Interviewer: What surface does the binder cover on this target, the ESAT-6-like protein from Microbacterium?

Designer: A long, mostly helical one, where small alanines lie among larger nonpolar side chains and scattered polar groups. The starting design, an 85-residue minibinder with two helices, lays its second helix along it. Every structure and binding effect we discuss is a computational prediction, not a measurement.

Interviewer: The target sequence is: MTIRFDGDRHAQLVEVLRDATESIGRHLENLDAIVAAGRDEWTGDARTAYDTAHRQWSQALERMNANLDDAASGMDAARSAFATAEALVTRLWV

The starting binder is: SEKKERLKKMALEAIEILEEDIDEQKEQLDVFEESAEEDKERAEGYKELAEEHLEFVRRVKRRQRANLKIIANALRALAKAIRKL

Each round makes swaps in the reference, the best binder so far. What comes of Val31 to Glu, Phe32 to Trp, Asn67 to Gly and Leu85 to Ser?

Designer: Computed binding goes up, and this becomes the reference. In the first helix, Phe32 has no stable contact, whereas Trp32 hydrogen-bonds to target His10 and lies against Leu13, Val14, Leu17, Ala71 and Met75. Glu31 grazes target Leu13. Gly67 gives up a hydrogen bond to target Arg63, and Ser85 loses target Trp42. The swaps come together, so none can take the credit.

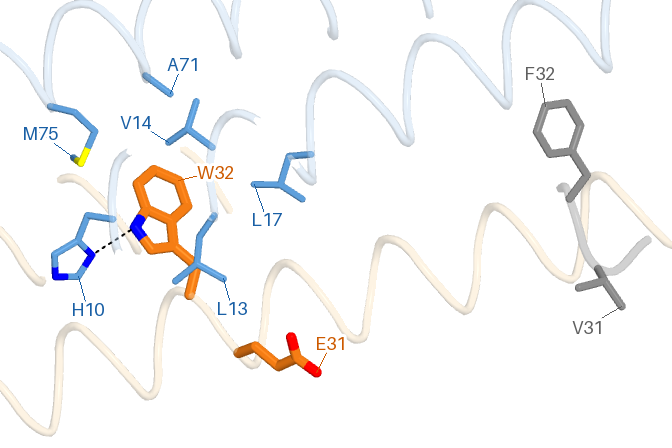
Phe32 to Trp and Val31 to Glu, with the old binder overlaid on the new pose, old side chains gray, new ones orange, and target residues including His10, Leu13 and Met75 blue. These views use one predicted model apiece and draw its polar contacts as dashes; the text counts only contacts that most of the models share.

Interviewer: What about Ala36 to Leu, Phe56 to Lys, Ile70 to Ala and Ala74 to Thr?

Designer: That design comes out behind in the prediction. It has no reliable modelled placement, so I can only describe the old contacts. Phe56 covers target Ala71, Gly74 and Met75, and Ile70 meets target Gln56 and Ala60. Charging one and shortening the other may cost nonpolar contact, though the other swaps could matter too.

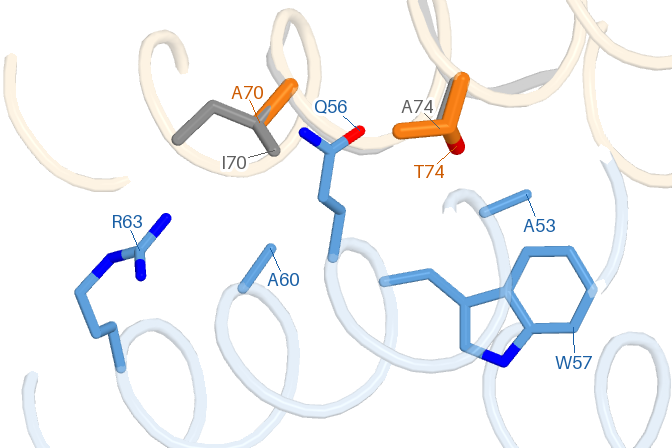
Ala74 to Thr and Ile70 to Ala, with target Ala53, Gln56, Trp57 and Ala60.

Interviewer: And Trp32 to Thr on its own?

Designer: Predicted binding is about level, so the reference keeps Trp32. Threonine holds none of the tryptophan's contacts, including the hydrogen bond to target His10. Extensive as those contacts look, the large ring seems dispensable in this setting.

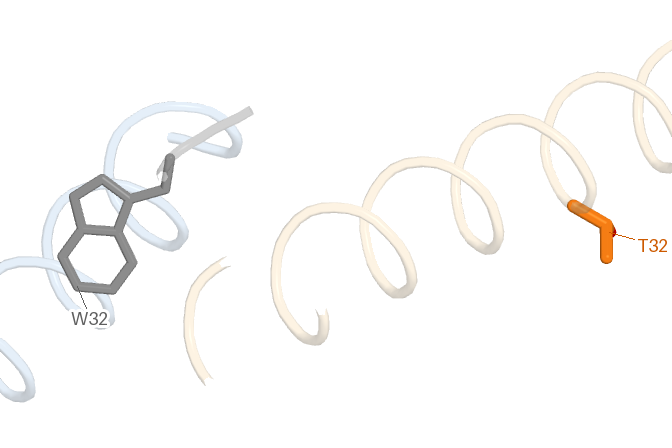
Trp32 to Thr, with the old binder overlaid on the new pose and no target residue near enough to draw.

Interviewer: How do Ile17 to Arg, Leu18 to Val, Leu68 to Glu and Ala81 to Ile fare?

Designer: They give a poorer predicted binder, with no dependable pose. In the reference, Ile17 and Leu18 meet the patch around target His27, and Leu68 rests against target Met64. A carboxylate beside that methionine could be costly, but this round cannot separate the causes.

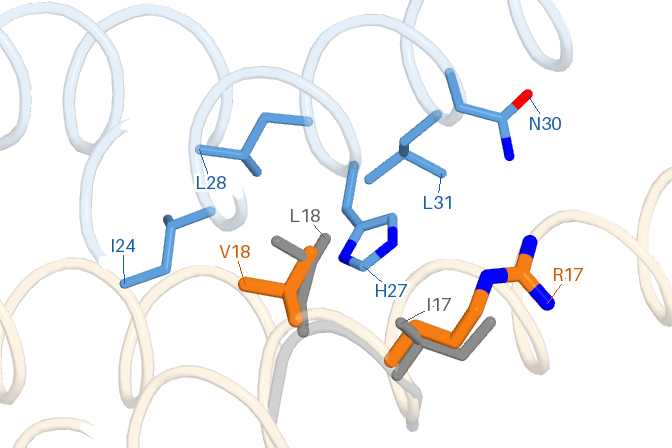
Leu18 to Val and Ile17 to Arg, with target Ile24, His27, Leu28 and Leu31.

Interviewer: What does Leu18 to Phe do?

Designer: Computed binding goes down. The leucine nestles among target Ile24, His27, Leu28 and Leu31, while phenylalanine finds no lasting contact. Earlier in the same binder helix, Lys4, Lys8 and Ala14 lose contacts as well. The rigid ring may fit poorly here.

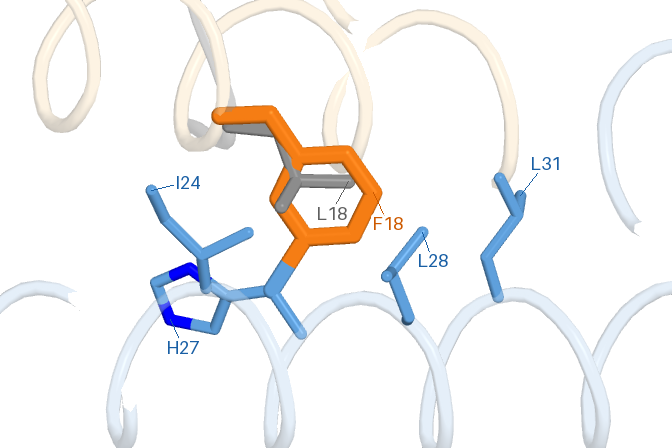
Leu18 to Phe, with target Ile24, His27, Leu28 and Leu31.

Interviewer: And Leu7 to Phe with Ile71 to Arg?

Designer: The pair falls far behind in the prediction, and no trustworthy complex emerges. Leu7 normally touches target Ala37, and Ile71 sits against target Trp57 and Ala60. Extra bulk at the first site or a charge at the second could disturb these nonpolar contacts.

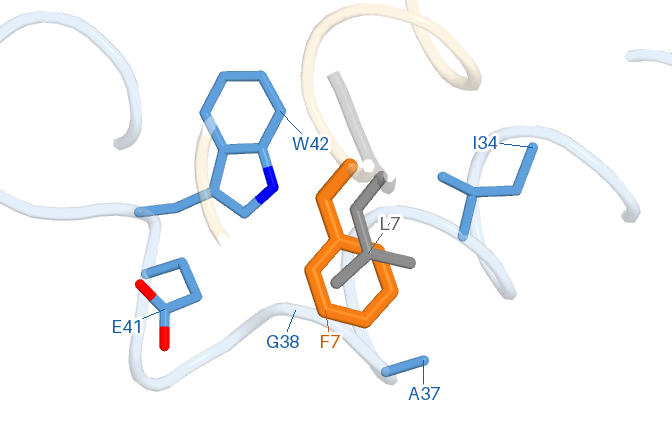
Leu7 to Phe, with target Ile34, Ala37, Glu41 and Trp42.

Interviewer: What happens with Ile17 to Met?

Designer: Computed binding hardly moves, and Ile17 stays. Both side chains lean on target His27, suggesting that a flexible nonpolar chain serves there about as well as a branched one.

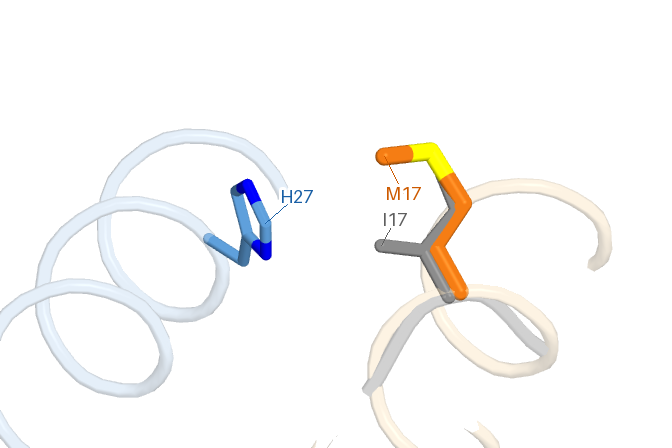
Ile17 to Met, with target His27.

Interviewer: How about Asp39 to Asn and Ser85 to Asp?

Designer: This version is predicted to bind more weakly. Asp39 contacts target Phe5 and hydrogen-bonds to His10, and asparagine does neither. At the binder's tail, Asp85 gains hydrogen bonds to target Thr43. Those may be worth little if water competes for them, although either swap could be responsible for the decline.

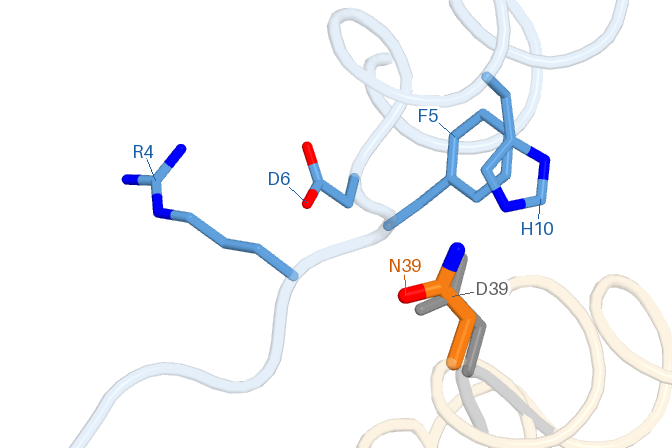
Asp39 to Asn, with target Arg4, Phe5, Asp6 and His10.

Interviewer: And Ile22 to Tyr, in the first helix?

Designer: It comes out behind in the prediction. Isoleucine only brushes target Ile24, and tyrosine makes no persistent contact. On the binder's other helix, Phe56 loses target Met75. These small changes don't clearly explain the result.

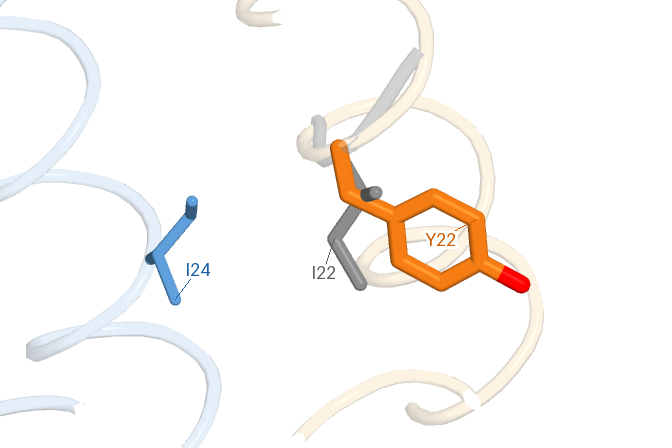
Ile22 to Tyr, with target Ile24.

Interviewer: What follows from Leu29 to Phe?

Designer: Predicted binding weakens. Either residue reaches target Leu17, but with the ring present, binder Gln25 loses its own contact with that leucine. Binder Ile71 gains target Met64, while binder Arg42 leaves target Arg4. Crowding near position 29 is one possible reading.

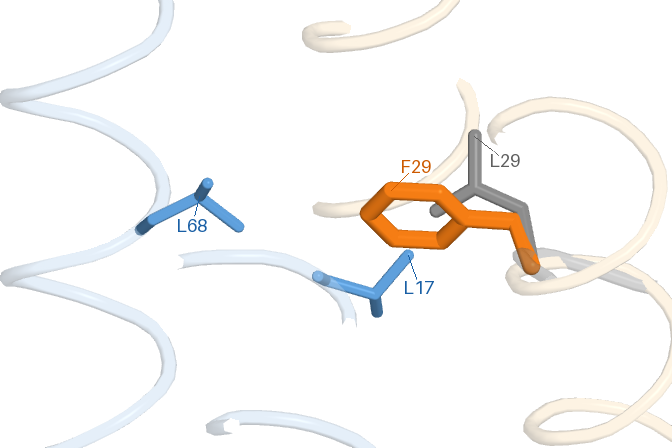
Leu29 to Phe, with target Leu17 and Leu68.

Interviewer: What about Leu18 to Arg?

Designer: It roughly ties in the prediction, so Leu18 remains. Like phenylalanine, arginine loses the leucine's contacts with target Ile24, His27, Leu28 and Leu31. That loss alone therefore cannot explain the phenylalanine result. Perhaps a flexible, charged chain can turn toward water more easily than an aromatic ring.

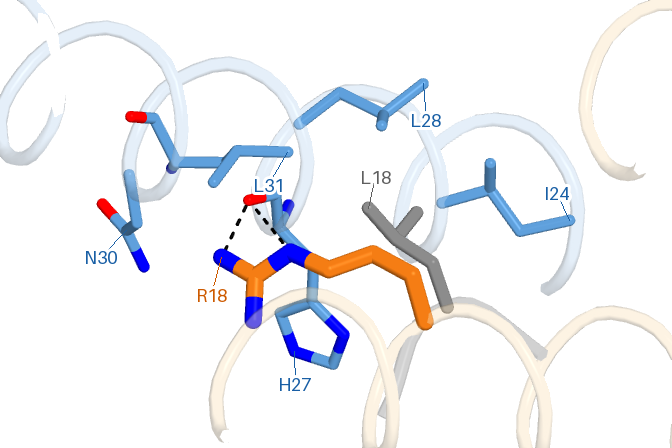
Leu18 to Arg, with target Ile24, His27, Leu28 and Leu31.

Interviewer: And Ser1 to Lys?

Designer: Computed binding is essentially unchanged, and the swap is not kept. Serine's hydrogen bond to target Glu41 disappears, and lysine forms no stable replacement despite its complementary charge. A bond at a potentially mobile chain end may contribute little.

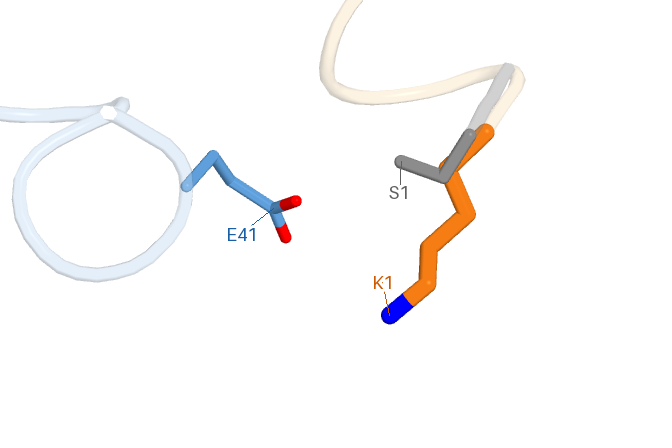
Ser1 to Lys, with target Glu41.

Interviewer: How does Ser35 to Leu fare?

Designer: It is predicted to bind far more tightly and becomes the reference. Serine only skims target Arg9, His10 and Leu13 from the first helix, whereas leucine settles against them. It probably fills space that serine leaves open, covering the target's leucine, histidine ring and the hydrocarbon part of the arginine. Here the gain belongs to a single swap.

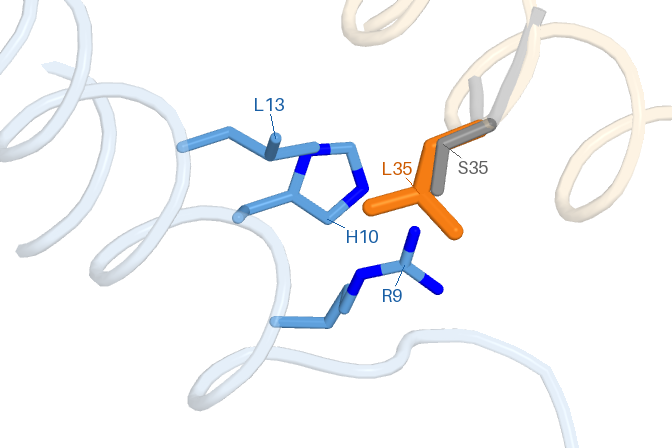
Ser35 to Leu, with target Arg9, His10 and Leu13.

Interviewer: What comes of Ala36 to Gln and Asp39 to Gln?

Designer: Computed binding drops sharply. Both glutamines hydrogen-bond to target His10, which Ala36 only grazes and Asp39 already bonds to. Gln39 also bonds to the backbone of target Asp6. The added contacts don't explain the drop, though stripping water from long polar side chains and fixing them in place may cost more than the bonds return.

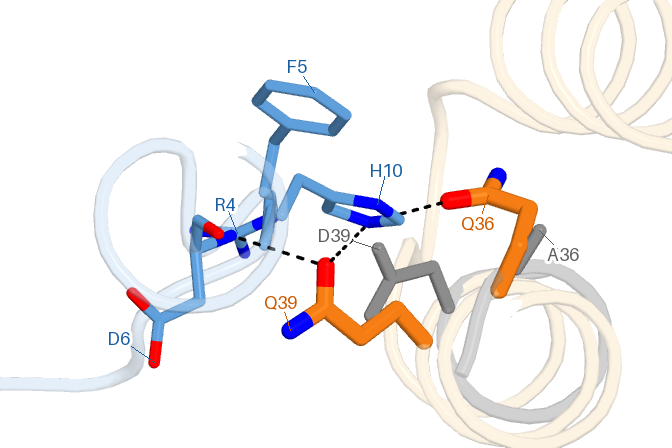
Asp39 to Gln and Ala36 to Gln, with target Arg4, Phe5, Asp6 and His10.

Interviewer: And Phe56 to Arg with Ile70 to Trp, in the second helix?

Designer: That makes a much poorer predicted binder. Arg56 keeps target Gly74 but loses Ala71 and Met75. Trp70 keeps target Ala60 and trades Gln56 for Gln59 and Arg63. Losing the ring over a nonpolar patch is a plausible cause, but so is the tryptophan's bulk.

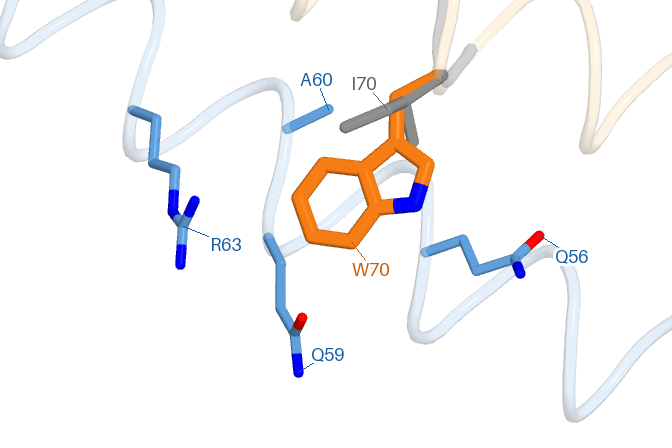
Ile70 to Trp, with target Gln56, Gln59, Ala60 and Arg63.

Interviewer: What does Leu78 to Arg do?

Designer: The prediction is about even, and Leu78 stays. Leucine contacts target Tyr50 and Trp57, while arginine retains only Tyr50. Binder Ala74 picks up that tryptophan, and binder Ile71 reaches target Leu61, which may compensate.

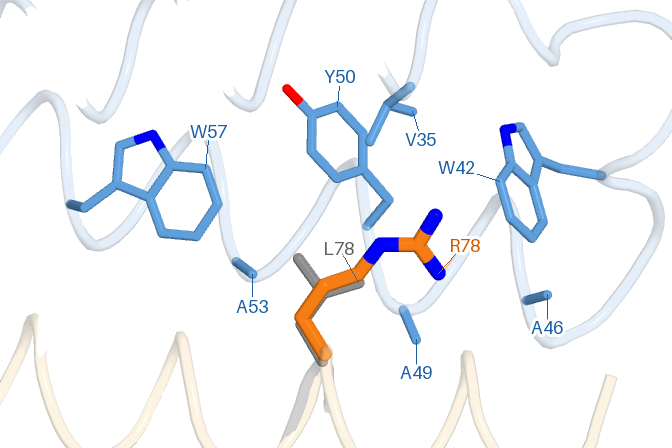
Leu78 to Arg, with target residues including Trp42, Tyr50 and Trp57.

Interviewer: How about Trp32 to Phe, Asp39 to Ser, His53 to Asn and Gln64 to Lys?

Designer: Together they land far behind in the prediction, without a credible placement. In the reference, Trp32, Asp39 and His53 all meet target His10, and Gln64 hydrogen-bonds to target Thr21 and Asn67. Shrinking the side chains around that histidine while adding a charge elsewhere may be too disruptive. Since threonine is tolerated at 32 earlier, I wouldn't blame the missing tryptophan alone.

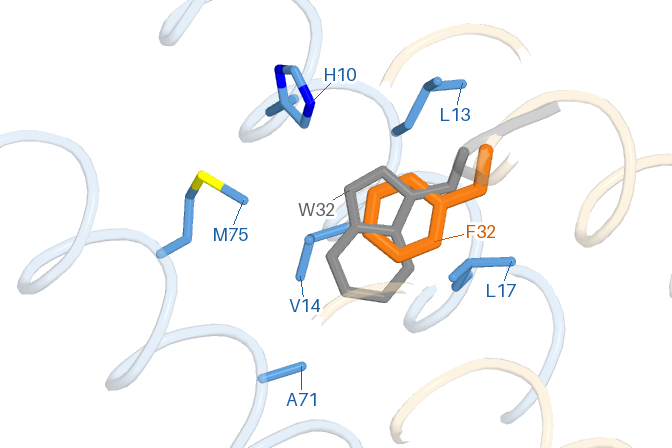
Trp32 to Phe, with target residues including His10, Leu13, Leu17 and Met75.

Interviewer: And Leu29 to Tyr with Leu35 to Glu?

Designer: The design is predicted to bind far more weakly. Glu35 keeps the leucine's partners and adds a salt bridge to target Arg9, but it also brings a charge beside target Leu13. Tyr29 still meets target Leu17, and binder Gln25 loses that contact, just as with Phe29. Either swap may hurt, and the salt bridge does not rescue the pair.

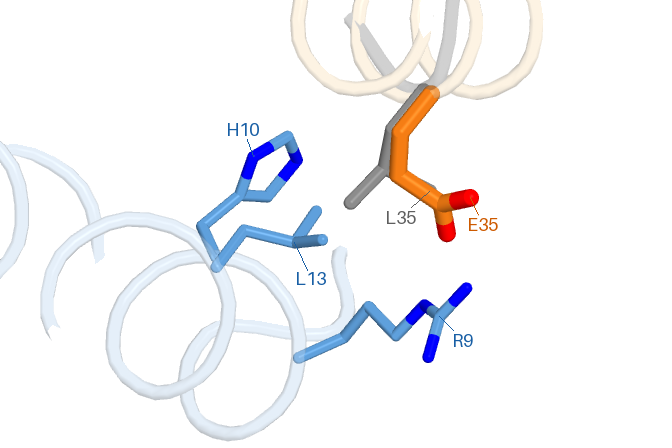
Leu35 to Glu, with target Arg9, His10 and Leu13.

Interviewer: What happens with Asp39 to Phe and His53 to Phe?

Designer: They come out ahead in the prediction and are carried forward. Phe39 gives up the hydrogen bond to target His10 and lies against Ile3, Arg4, Phe5 and Phe82. Phe53 keeps the histidine's contacts with target Phe5, His10 and Met75, and adds Ala78 and Phe82. The rings appear to form an aromatic cluster with the target's phenylalanines, though their separate contributions are unknown.

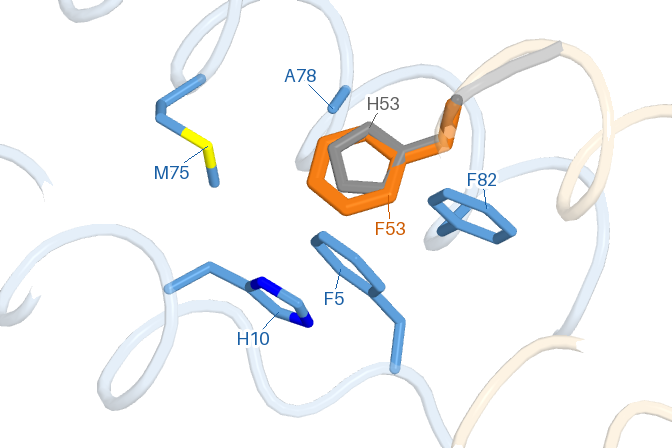
His53 to Phe, with target Phe5, His10, Met75, Ala78 and Phe82.

Interviewer: Which design is best overall?

Designer: That one, a far better predicted binder than the start, with a confidently modelled interface. It carries Glu31, Trp32, Leu35, Phe39, Phe53, Gly67 and Ser85.

Its sequence is: SEKKERLKKMALEAIEILEEDIDEQKEQLDEWEELAEEFKERAEGYKELAEEFLEFVRRVKRRQRAGLKIIANALRALAKAIRKS

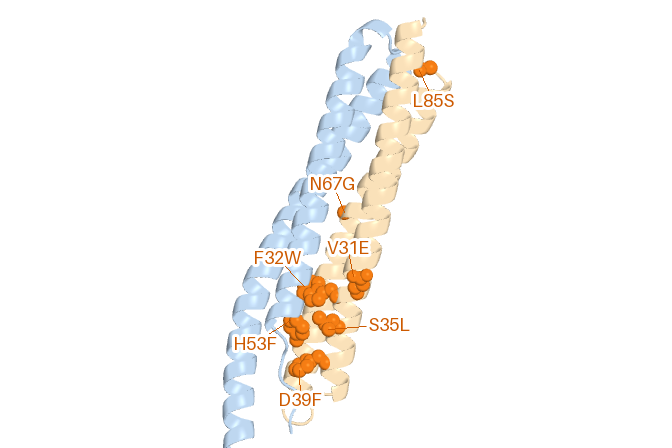
The whole final complex, with the target pale blue, the binder pale orange and side chains that differ from the start as orange spheres.

Interviewer: So what does this target want from a binder?

Designer: The predictions favor nonpolar coverage around target Phe5, His10, Leu13 and Phe82. The clearest case is leucine at binder position 35, followed by phenylalanines at 39 and 53 as a pair. Binder Trp32 covers neighboring surface, but threonine does about as well where it is tried.

Along the binder's second helix, they favor keeping aromatic Phe56, hydrogen-bonding Gln64, and aliphatic Leu68, Ile70 and Ile71, which together follow the target from Gly74 back to Gln56. That evidence is less direct, because those positions change only alongside others. Binder positions 1, 17 and 78 each tolerate the alternative tried.

The predictions argue against aromatic rings at binder positions 18, 22 and 29, so bigger is not automatically better. They also disfavor the combinations that put charges at 35, 56, 64, 68 or 71, and those that exchange Asp39 for another polar residue. Added hydrogen bonds or a salt bridge are no assurance of tighter computed binding here. What the predictions reward most is a nonpolar side chain that suits the space available.